# Design review: a minibinder against a Pantoea cypripedii flavin reductase-like protein

Target, a flavin reductase like domain-containing protein from Pantoea cypripedii: MATPGIADTSPDISPQQWRAGMAQFASGVTVITTLDSQGMPTGTTVSAFCSLSLNPMLLLVSLDKRSNTLSSLLTQGVFAVNILSQPQQSVAFQCGSRDKGKFSQIPHTMSRYGLPLIDGCIAHIECKVHQSIEGGDHNIIIGEPLSLVSYPDVSPMIYHQGRFI

Starting minibinder, 91 residues: SDIEDLLEEDFNEQEREAVKMIEGLELELDEEIFDEEDNILRLVLKNRQIIDFHFYEGGAWVYFMDHGQLWAFDISEKLALKIAKYIEANQ

Computed backbone of the complex, before any changes:
């Protein structure tokens, strides 16, 4: 869609148009995990993830400022990206809640870096926080990888048009 | 606004937060689907966003993806039904 090049105009895009347009973009689904201030597992379900750079190797995730996981992640300085597999809809929903005890019911392993790694995922990427950038009502978290393990025979969870496929 | 009128004094903080976040959505209903087997009421909004209510004994999970983040709230069945009815009535 071409921008006309006129300076100083507000976009004529309604919130309804915005949400409908973003729904066209299919993505995987992740759970971002870290530890809270009491050393307990915490995390949240996020589709806003992508590879950012090869040299240096960087990825990014976008986290809502209202997320408890964002504040924990910034305090800890480390986090894991748990890329979900096709049958993990229950995990995705549970990790979207603010229930502090939710990880007692989600099978996971604690890594050598002390991070929760959710069982059954298609990949785990552990990162230290490289940078945090404010972007309106979200922060962009740039991560520098510490480890990457993938499970190529496991089918991914896909999010498209408001649906998990 | 009008959806805030659903709140009663004895609703908890999670329930109040659920109402606040749902108020921020574009609540124009396109389609309603009830999965009787799994006891899930699915509200498909005209902007393609989906709000699901998974009813269980004594309550409901309400969940939706918004701006790349999934939100899920464990709320009373009473509130879940009030929210669903509000959205259905405001077509």
């Amino acid at each position: 869609m071409a921008t006309p090049g006129i300076a100083d105009t507000s976009p004529d895009i309604s919130p309804q148009q915005w949400r409908a347009g973003m729904a066209q973009f299919a993505s995987g689904v992740t759970v971002i995990t870290t530890l809270d201030s009491q050393g307990m597992p915490t995390g949240t379900t996020v589709s806003a993830f992508c590879s950012l750079s090869l040299n240096p190797m960087l990825l990014l995730v976008s986290l809502d400022k209202r997320s408890n996981t964002l504040s924990s992640l910034l305090t800890q300085g480390v986090f894991a990206v748990n890329i979900l597999s096709q049958p993990q809809q229950s995990v995705a929903f549970q990790c979207g809640s603010r229930d502090k005890g939710k990880f007692s019911q989600i099978p996971h392993t604690m890594s050598r870096y002390g991070l929760p790694l959710i069982d059954g995922c298609i990949a785990h990427i552990e990162c230290k926080v490289h940078q945090s950038i404010e972007g309106g009502d979200h922060n962009i978290i740039i991560g520098e990888p510490l480890s990457l393990v993938s499970y190529p025979d496991v089918s991914p969870m896909i999010y498209h048009q408001g649906r998990f496929i | 606004s009008d959806i805030e009128d659903l709140l009663e004094e004895d609703f908890n903080e999670q329930e109040r937060e659920a109402v606040k976040m749902i108020e921020g959505l574009e609540l124009e209903l396109d389609e309603e689907i009830f999965d009787e087997e799994d006891n899930i009421l699915r509200l498909v909004l005209k902007n393609r966003q989906i709000i699901d209510f998974h009813f269980y004994e004594g309550g409901a999970w309400v969940y939706f993806m918004d701006h790349g983040q999934l939100w899920a709230f464990d709320i009373s069945e009473k509130l879940a039904l009030k929210i669903a009815k509000y959205i259905e009535a405001n077509q």

The binder's fifth strand and the loop before it form backbone hydrogen bonds with the target: Gly68 with target Ser47, Leu70 with target Thr45, and Ala72 with target Gly96. Nearby binder side chains meet an aromatic patch of target Phe93, Tyr159 and Phe164. The site also includes the target helix bearing Gln16, Trp18 and Arg19, and the charged target residues Asp64, Arg66, Arg98 and Arg163.

All structures and effects on binding described here come from computation, with no experiment behind them. Each variant is compared with the template, the best design at that point. Residues belong to the binder unless marked as the target's.

## The fifth strand and neighboring contacts

Variant 1 is p.Leu25Phe/p.His67Ser/p.Gln69Met. Leu25 grazes target Arg19, the His67 backbone bonds to target His138, and Gln69 hydrogen-bonds to target Thr44 and the target Asp64 backbone. The modelled interaction gets much weaker, and the binder cannot be placed reliably. Methionine lacks the amide behind Gln69's bonds, a plausible cause, though the three changes are not separated.

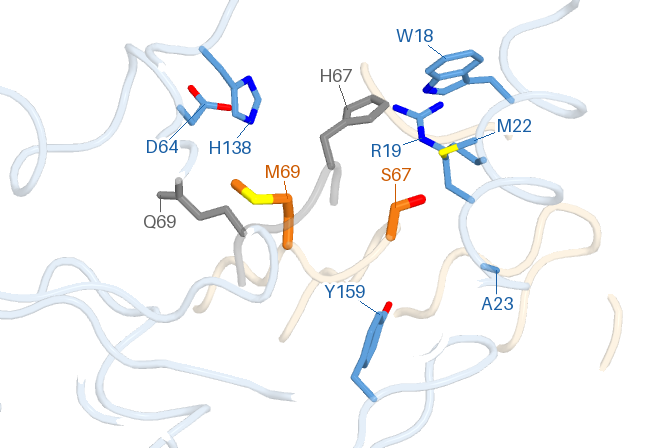
Changes p.His67Ser/p.Gln69Met laid onto the template's pose, with old side chains gray, new ones orange, and target residues, including Trp18, Asp64 and His138, blue. Dashes in these pictures mark polar contacts in a single prediction; the text goes by what most predictions agree on, which may be fewer bonds.

Variant 2, p.Asn47His/p.Trp71Tyr, replaces an asparagine lying against target Gln16 and Arg19 and a tryptophan resting on target Asp64 and Arg66. A large predicted loss follows. There is no dependable model of the complex, so it is only an inference that tyrosine covers too little surface or that histidine suits the loop poorly.

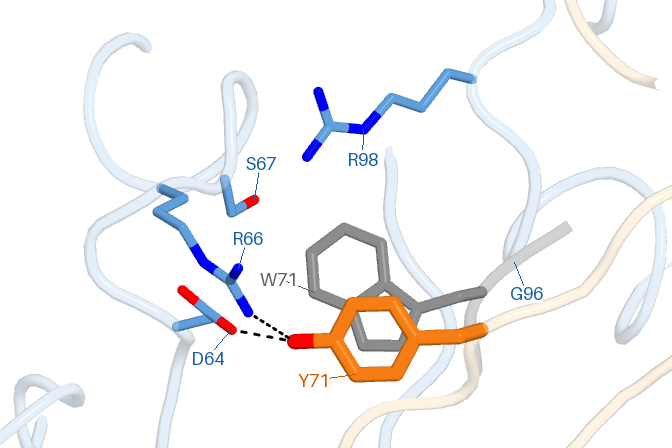
Change p.Trp71Tyr beside target Asp64, Arg66 and Arg98.

Variant 3 combines p.Asn47Pro/p.Arg48Lys/p.Leu70Gln. Asn47 meets target Gln16 and Arg19, Arg48 touches target Ala23 near target Arg163, and Leu70 nestles among target Thr45, Phe93, Gly96 and Phe164. The set is computed to be strongly unfavorable, and its placement is uncertain. A polar amide may be costly in Leu70's largely nonpolar pocket, and proline may distort the loop.

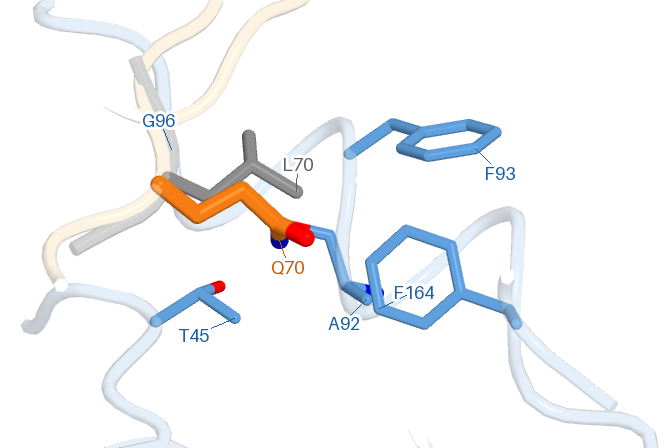
Change p.Leu70Gln laid onto the template's pose, among target Thr45, Phe93 and Phe164.

In variant 4, p.Glu26Met/p.Leu70Phe, the same pocket leucine changes along with a glutamate that contacts target Pro15 and Gln16. By the model, this design is far less likely to bind, and no clear arrangement emerges. Phenylalanine keeps the hydrophobic character, so if position 70 is responsible, size or shape is the probable obstacle.

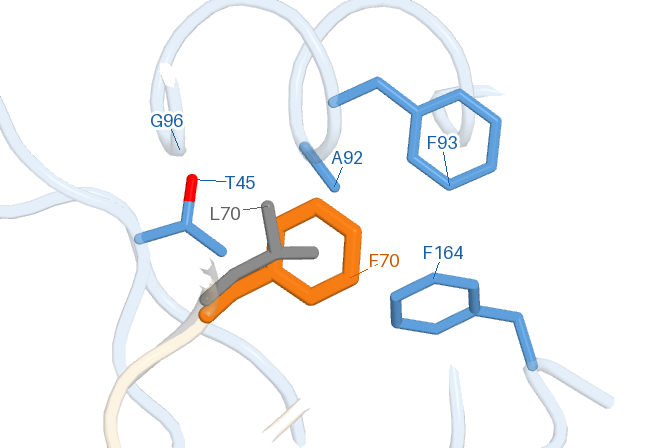
Change p.Leu70Phe among target Thr45, Phe93 and Phe164.

Variant 5 is p.Glu26Asp/p.Glu28Lys/p.His67Phe. Glu26 lies against target Pro15 and Gln16, Glu28 skims that same glutamine, and His67 has its backbone bond to target His138. These changes are predicted to diminish binding. Asp26 hydrogen-bonds to target Gln16, Lys28 finds no lasting partner, and Phe67 keeps the backbone bond while leaning on target Trp18 and Arg19. However, Asn47 loses target Arg19 and Gln69 loses its bond to target Asp64, which may outweigh the additions.

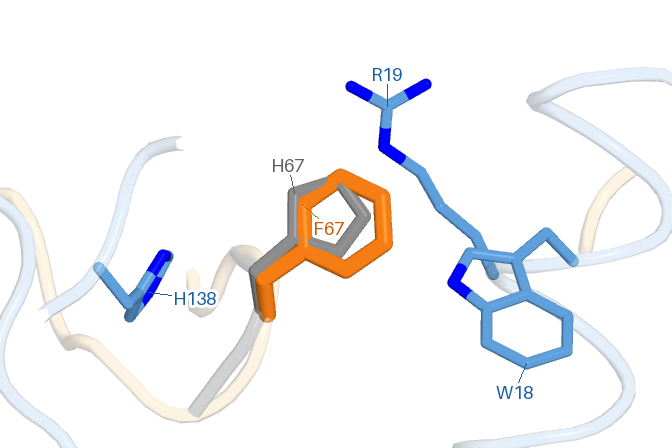
Change p.His67Phe with target Trp18, Arg19 and His138.

Variant 6, p.Glu26His/p.Ala72Tyr, alters the glutamate at target Pro15 and Gln16 and an alanine tucked against target Gly96 and Ser97. The predicted loss is large, with no trustworthy binding geometry. A bulky ring at position 72 may keep the backbone from reaching target Gly96, although His26 could contribute.

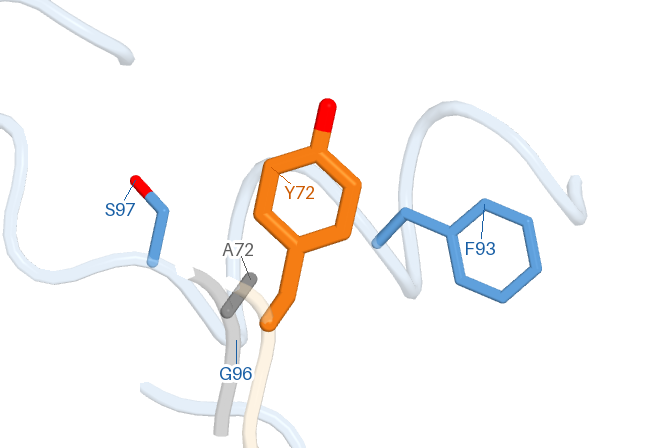
Change p.Ala72Tyr near target Phe93, Gly96 and Ser97.

Variant 7 carries p.Arg48Ile/p.Met65Val. Arg48 sits by target Ala23 and Arg163, while Met65 reaches target Tyr159 and Phe164. The modelled interaction becomes far weaker, leaving the new contacts undetermined. Valine may be too short to reach the aromatic pair, but its effect is entangled with that of Ile48.

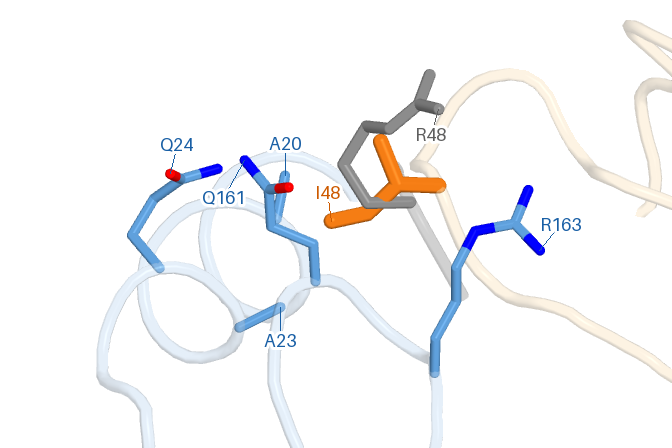
Change p.Arg48Ile near target Ala20, Ala23 and Arg163.

## Around target Trp18 and Arg19

Variant 8 makes the single change p.His67Glu, where histidine's contact is a backbone bond to target His138. The result is a predicted gain, and this variant becomes the template. Glu67 retains that bond and adds a hydrogen bond to target Trp18, while Gln49 comes to rest on target Arg19. A carboxylate is a good acceptor for the indole NH, which likely explains the benefit.

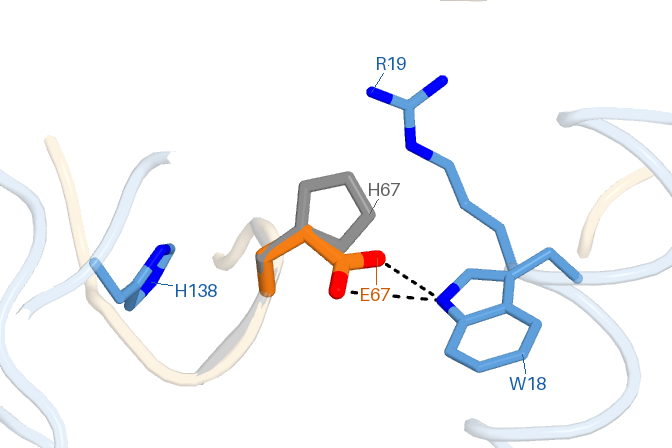
Change p.His67Glu with target Trp18, Arg19 and His138.

Variant 9 is p.Arg48Gly/p.Gln49Leu. In this template, Arg48 touches target Ala20 and Ala23 and lies near the like charge of target Arg163; Gln49 contacts target Arg19. The pair is predicted to boost binding and is carried forward. Gly48 only brushes the target helix, and Leu49 lies along target Arg19. The Asn47 backbone gains bonds to target Gln16 and Arg19, and Arg42 bonds to the target Gly162 backbone, although Glu17, Met21 and Glu26 each lose a contact. Removing the arginine may ease repulsion and let the loop settle, but the leucine could share the credit.

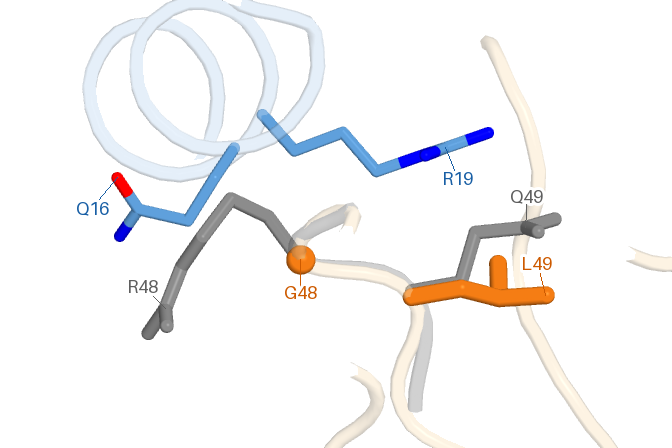
Changes p.Arg48Gly/p.Gln49Leu by target Gln16 and Arg19, with the old binder laid onto the new pose.

## The aromatic patch and its surroundings

Variant 10 brings p.Lys46Glu/p.Glu67Arg/p.Leu70Glu. Lys46 lightly meets target Gln16, Glu67 bonds to target Trp18 and His138, and Leu70 fills its pocket, which here includes target Ala92. The combination is computed to be highly unfavorable and yields no reliable complex. Burying a charge at position 70 and removing the acceptor at 67 are both likely costs.

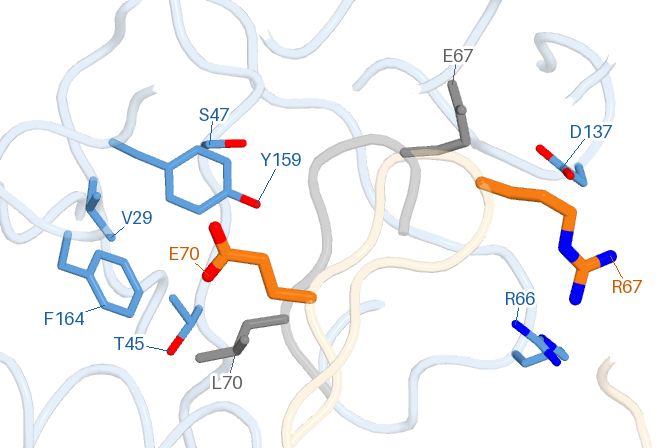
Changes p.Glu67Arg/p.Leu70Glu with target Thr45, Asp137, Tyr159 and Phe164.

Variant 11, p.Asn47Phe/p.Leu70Met, exchanges the pocket leucine and the asparagine whose backbone bonds to target Gln16 and Arg19. The modelled interaction gets weaker. Met70 keeps all of leucine's partners, while Phe47 touches target Gln16 and makes a backbone bond to target Ala20. Glu17 and Glu26 gain contacts, but Arg42 loses target Gly162 and Leu49 loses target Arg19. That pattern suggests a disturbed loop, without clearing methionine.

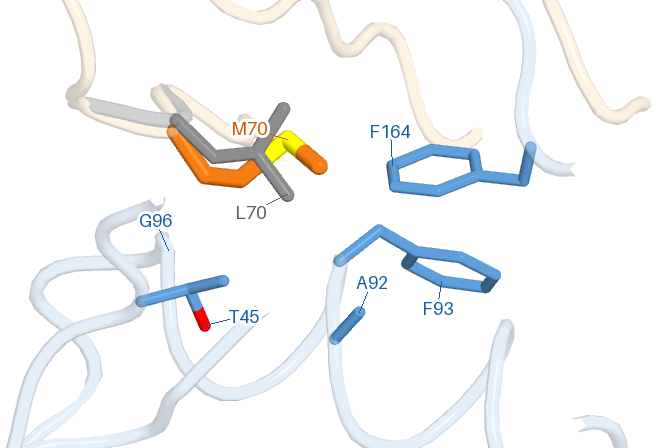
Change p.Leu70Met among target Thr45, Ala92, Phe93 and Phe164.

Variant 12 is p.Ile33Glu/p.His54Leu/p.Phe73His. Neither Ile33 nor Phe73 has a consistent target partner, and His54 just reaches target Phe93. By the model, this design is more likely to bind, and it becomes the template. Glu33 forms a salt bridge with target Arg163, Leu54 sits against target Phe93, and His73 meets target Arg98. Charge pairing and added nonpolar contact probably help, though no change is tested alone.

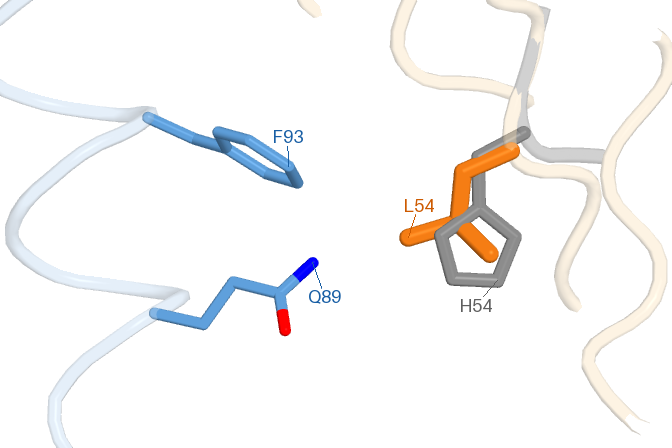
Change p.His54Leu beside target Gln89 and Phe93.

Variant 13 carries p.Leu70Ile/p.Trp71Arg. Leu70 contacts target Thr45, Ala92, Phe93 and Phe164, and Trp71 covers target Asp64 and Arg66. The pair is predicted to diminish binding sharply. Ile70 keeps its backbone bond but no longer reaches target Ala92 or Phe93; Arg71 forms a salt bridge with target Asp64 but leaves target Arg66. Gln69 trades a bond to target Thr45 for one to target Asp64, and Glu67 adds contact with target His138. The new interactions apparently cannot repay the lost packing.

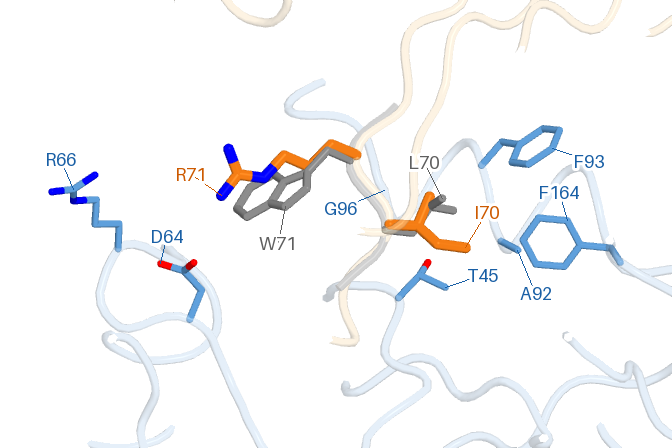
Changes p.Leu70Ile/p.Trp71Arg with target Asp64, Arg66, Phe93 and Phe164.

## Outside the contact surface

Variant 14, p.Asn12Ser/p.Phe53Ile, changes two residues with no persistent target contact. Predicted binding is essentially unchanged, and the template stays. Neither new side chain engages the target. The Glu33 salt bridge with target Arg163 disappears, hinting that this bridge is not essential.

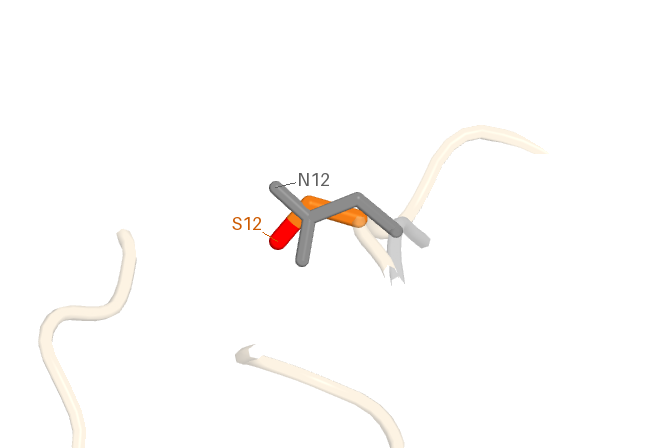
Change p.Asn12Ser, with no target residue close enough to draw.

## Along target Tyr159 to Phe164

Variant 15 is p.Arg42Tyr. The arginine bonds to the target Gly162 backbone but sits near the positive target Arg163. The change is computed to be about neutral and is not kept. Tyr42 rests against target Arg163 without the hydrogen bond, so relief of repulsion and new packing may roughly offset that loss.

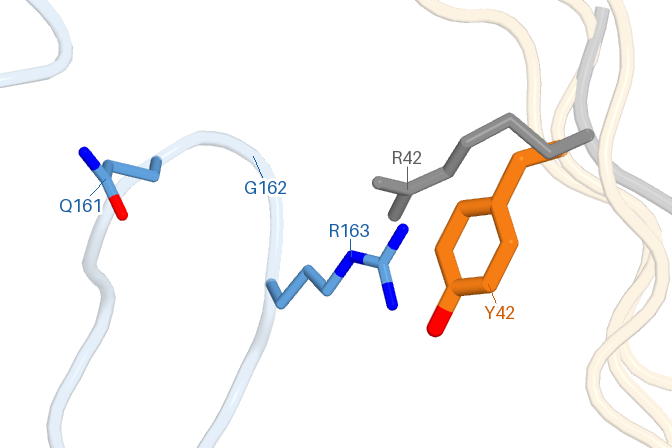
Change p.Arg42Tyr by target Gln161, Gly162 and Arg163.

Variant 16, p.Met65Trp, replaces a methionine that now contacts target Tyr159. It gives a large predicted loss. Trp65 touches target Val29, Ser47, Tyr159 and Phe164, yet Gln69 loses its bond to the target Thr45 backbone. The contacts alone do not explain so large a drop; the indole may crowd the neighboring strand.

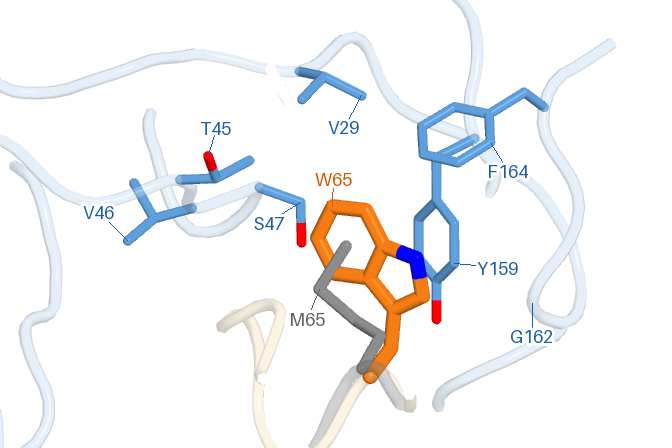
Change p.Met65Trp among target Val29, Ser47, Tyr159 and Phe164.

## The interface as a whole

The best design is variant 12, which carries p.Ile33Glu/p.Arg48Gly/p.Gln49Leu/p.His54Leu/p.His67Glu/p.Phe73His. Its modelled interaction is far stronger than the starting design's, and its interface is predicted with confidence.

Final sequence: SDIEDLLEEDFNEQEREAVKMIEGLELELDEEEFDEEDNILRLVLKNGLIIDFLFYEGGAWVYFMDEGQLWAHDISEKLALKIAKYIEANQ

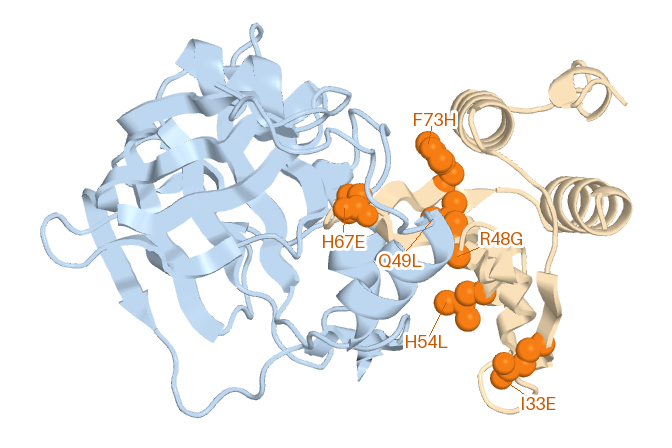
The final complex, with the target pale blue, the binder pale orange, and side chains that differ from the start as orange spheres.

The predictions favor a binder that keeps the backbone bonds from Gly68, Leu70 and Ala72 to target Ser47, Thr45 and Gly96. Along that stretch they favor an amide at 69, leucine in the pocket at 70, a broad aromatic at 71 and a small residue at 72. Every variant replacing one of these four shows a predicted loss, though always alongside other changes.

The clearest single-change evidence supports glutamate at 67, accepting a hydrogen bond from target Trp18, and flexible methionine over bulky tryptophan at 65. Other preferences come as groups: glycine at 48 with leucine at 49 beside target Arg19, and an acid at 33 with leucine at 54 and histidine at 73, facing target Arg163, Phe93 and Arg98. Position 42 tolerates arginine or tyrosine.

The models argue against polar or charged residues at 70, extra bulk at 65 or 72, and giving up close packing for a salt bridge. They favor leaving positions 68 to 72 intact and matching the surrounding side chains to the target's chemistry.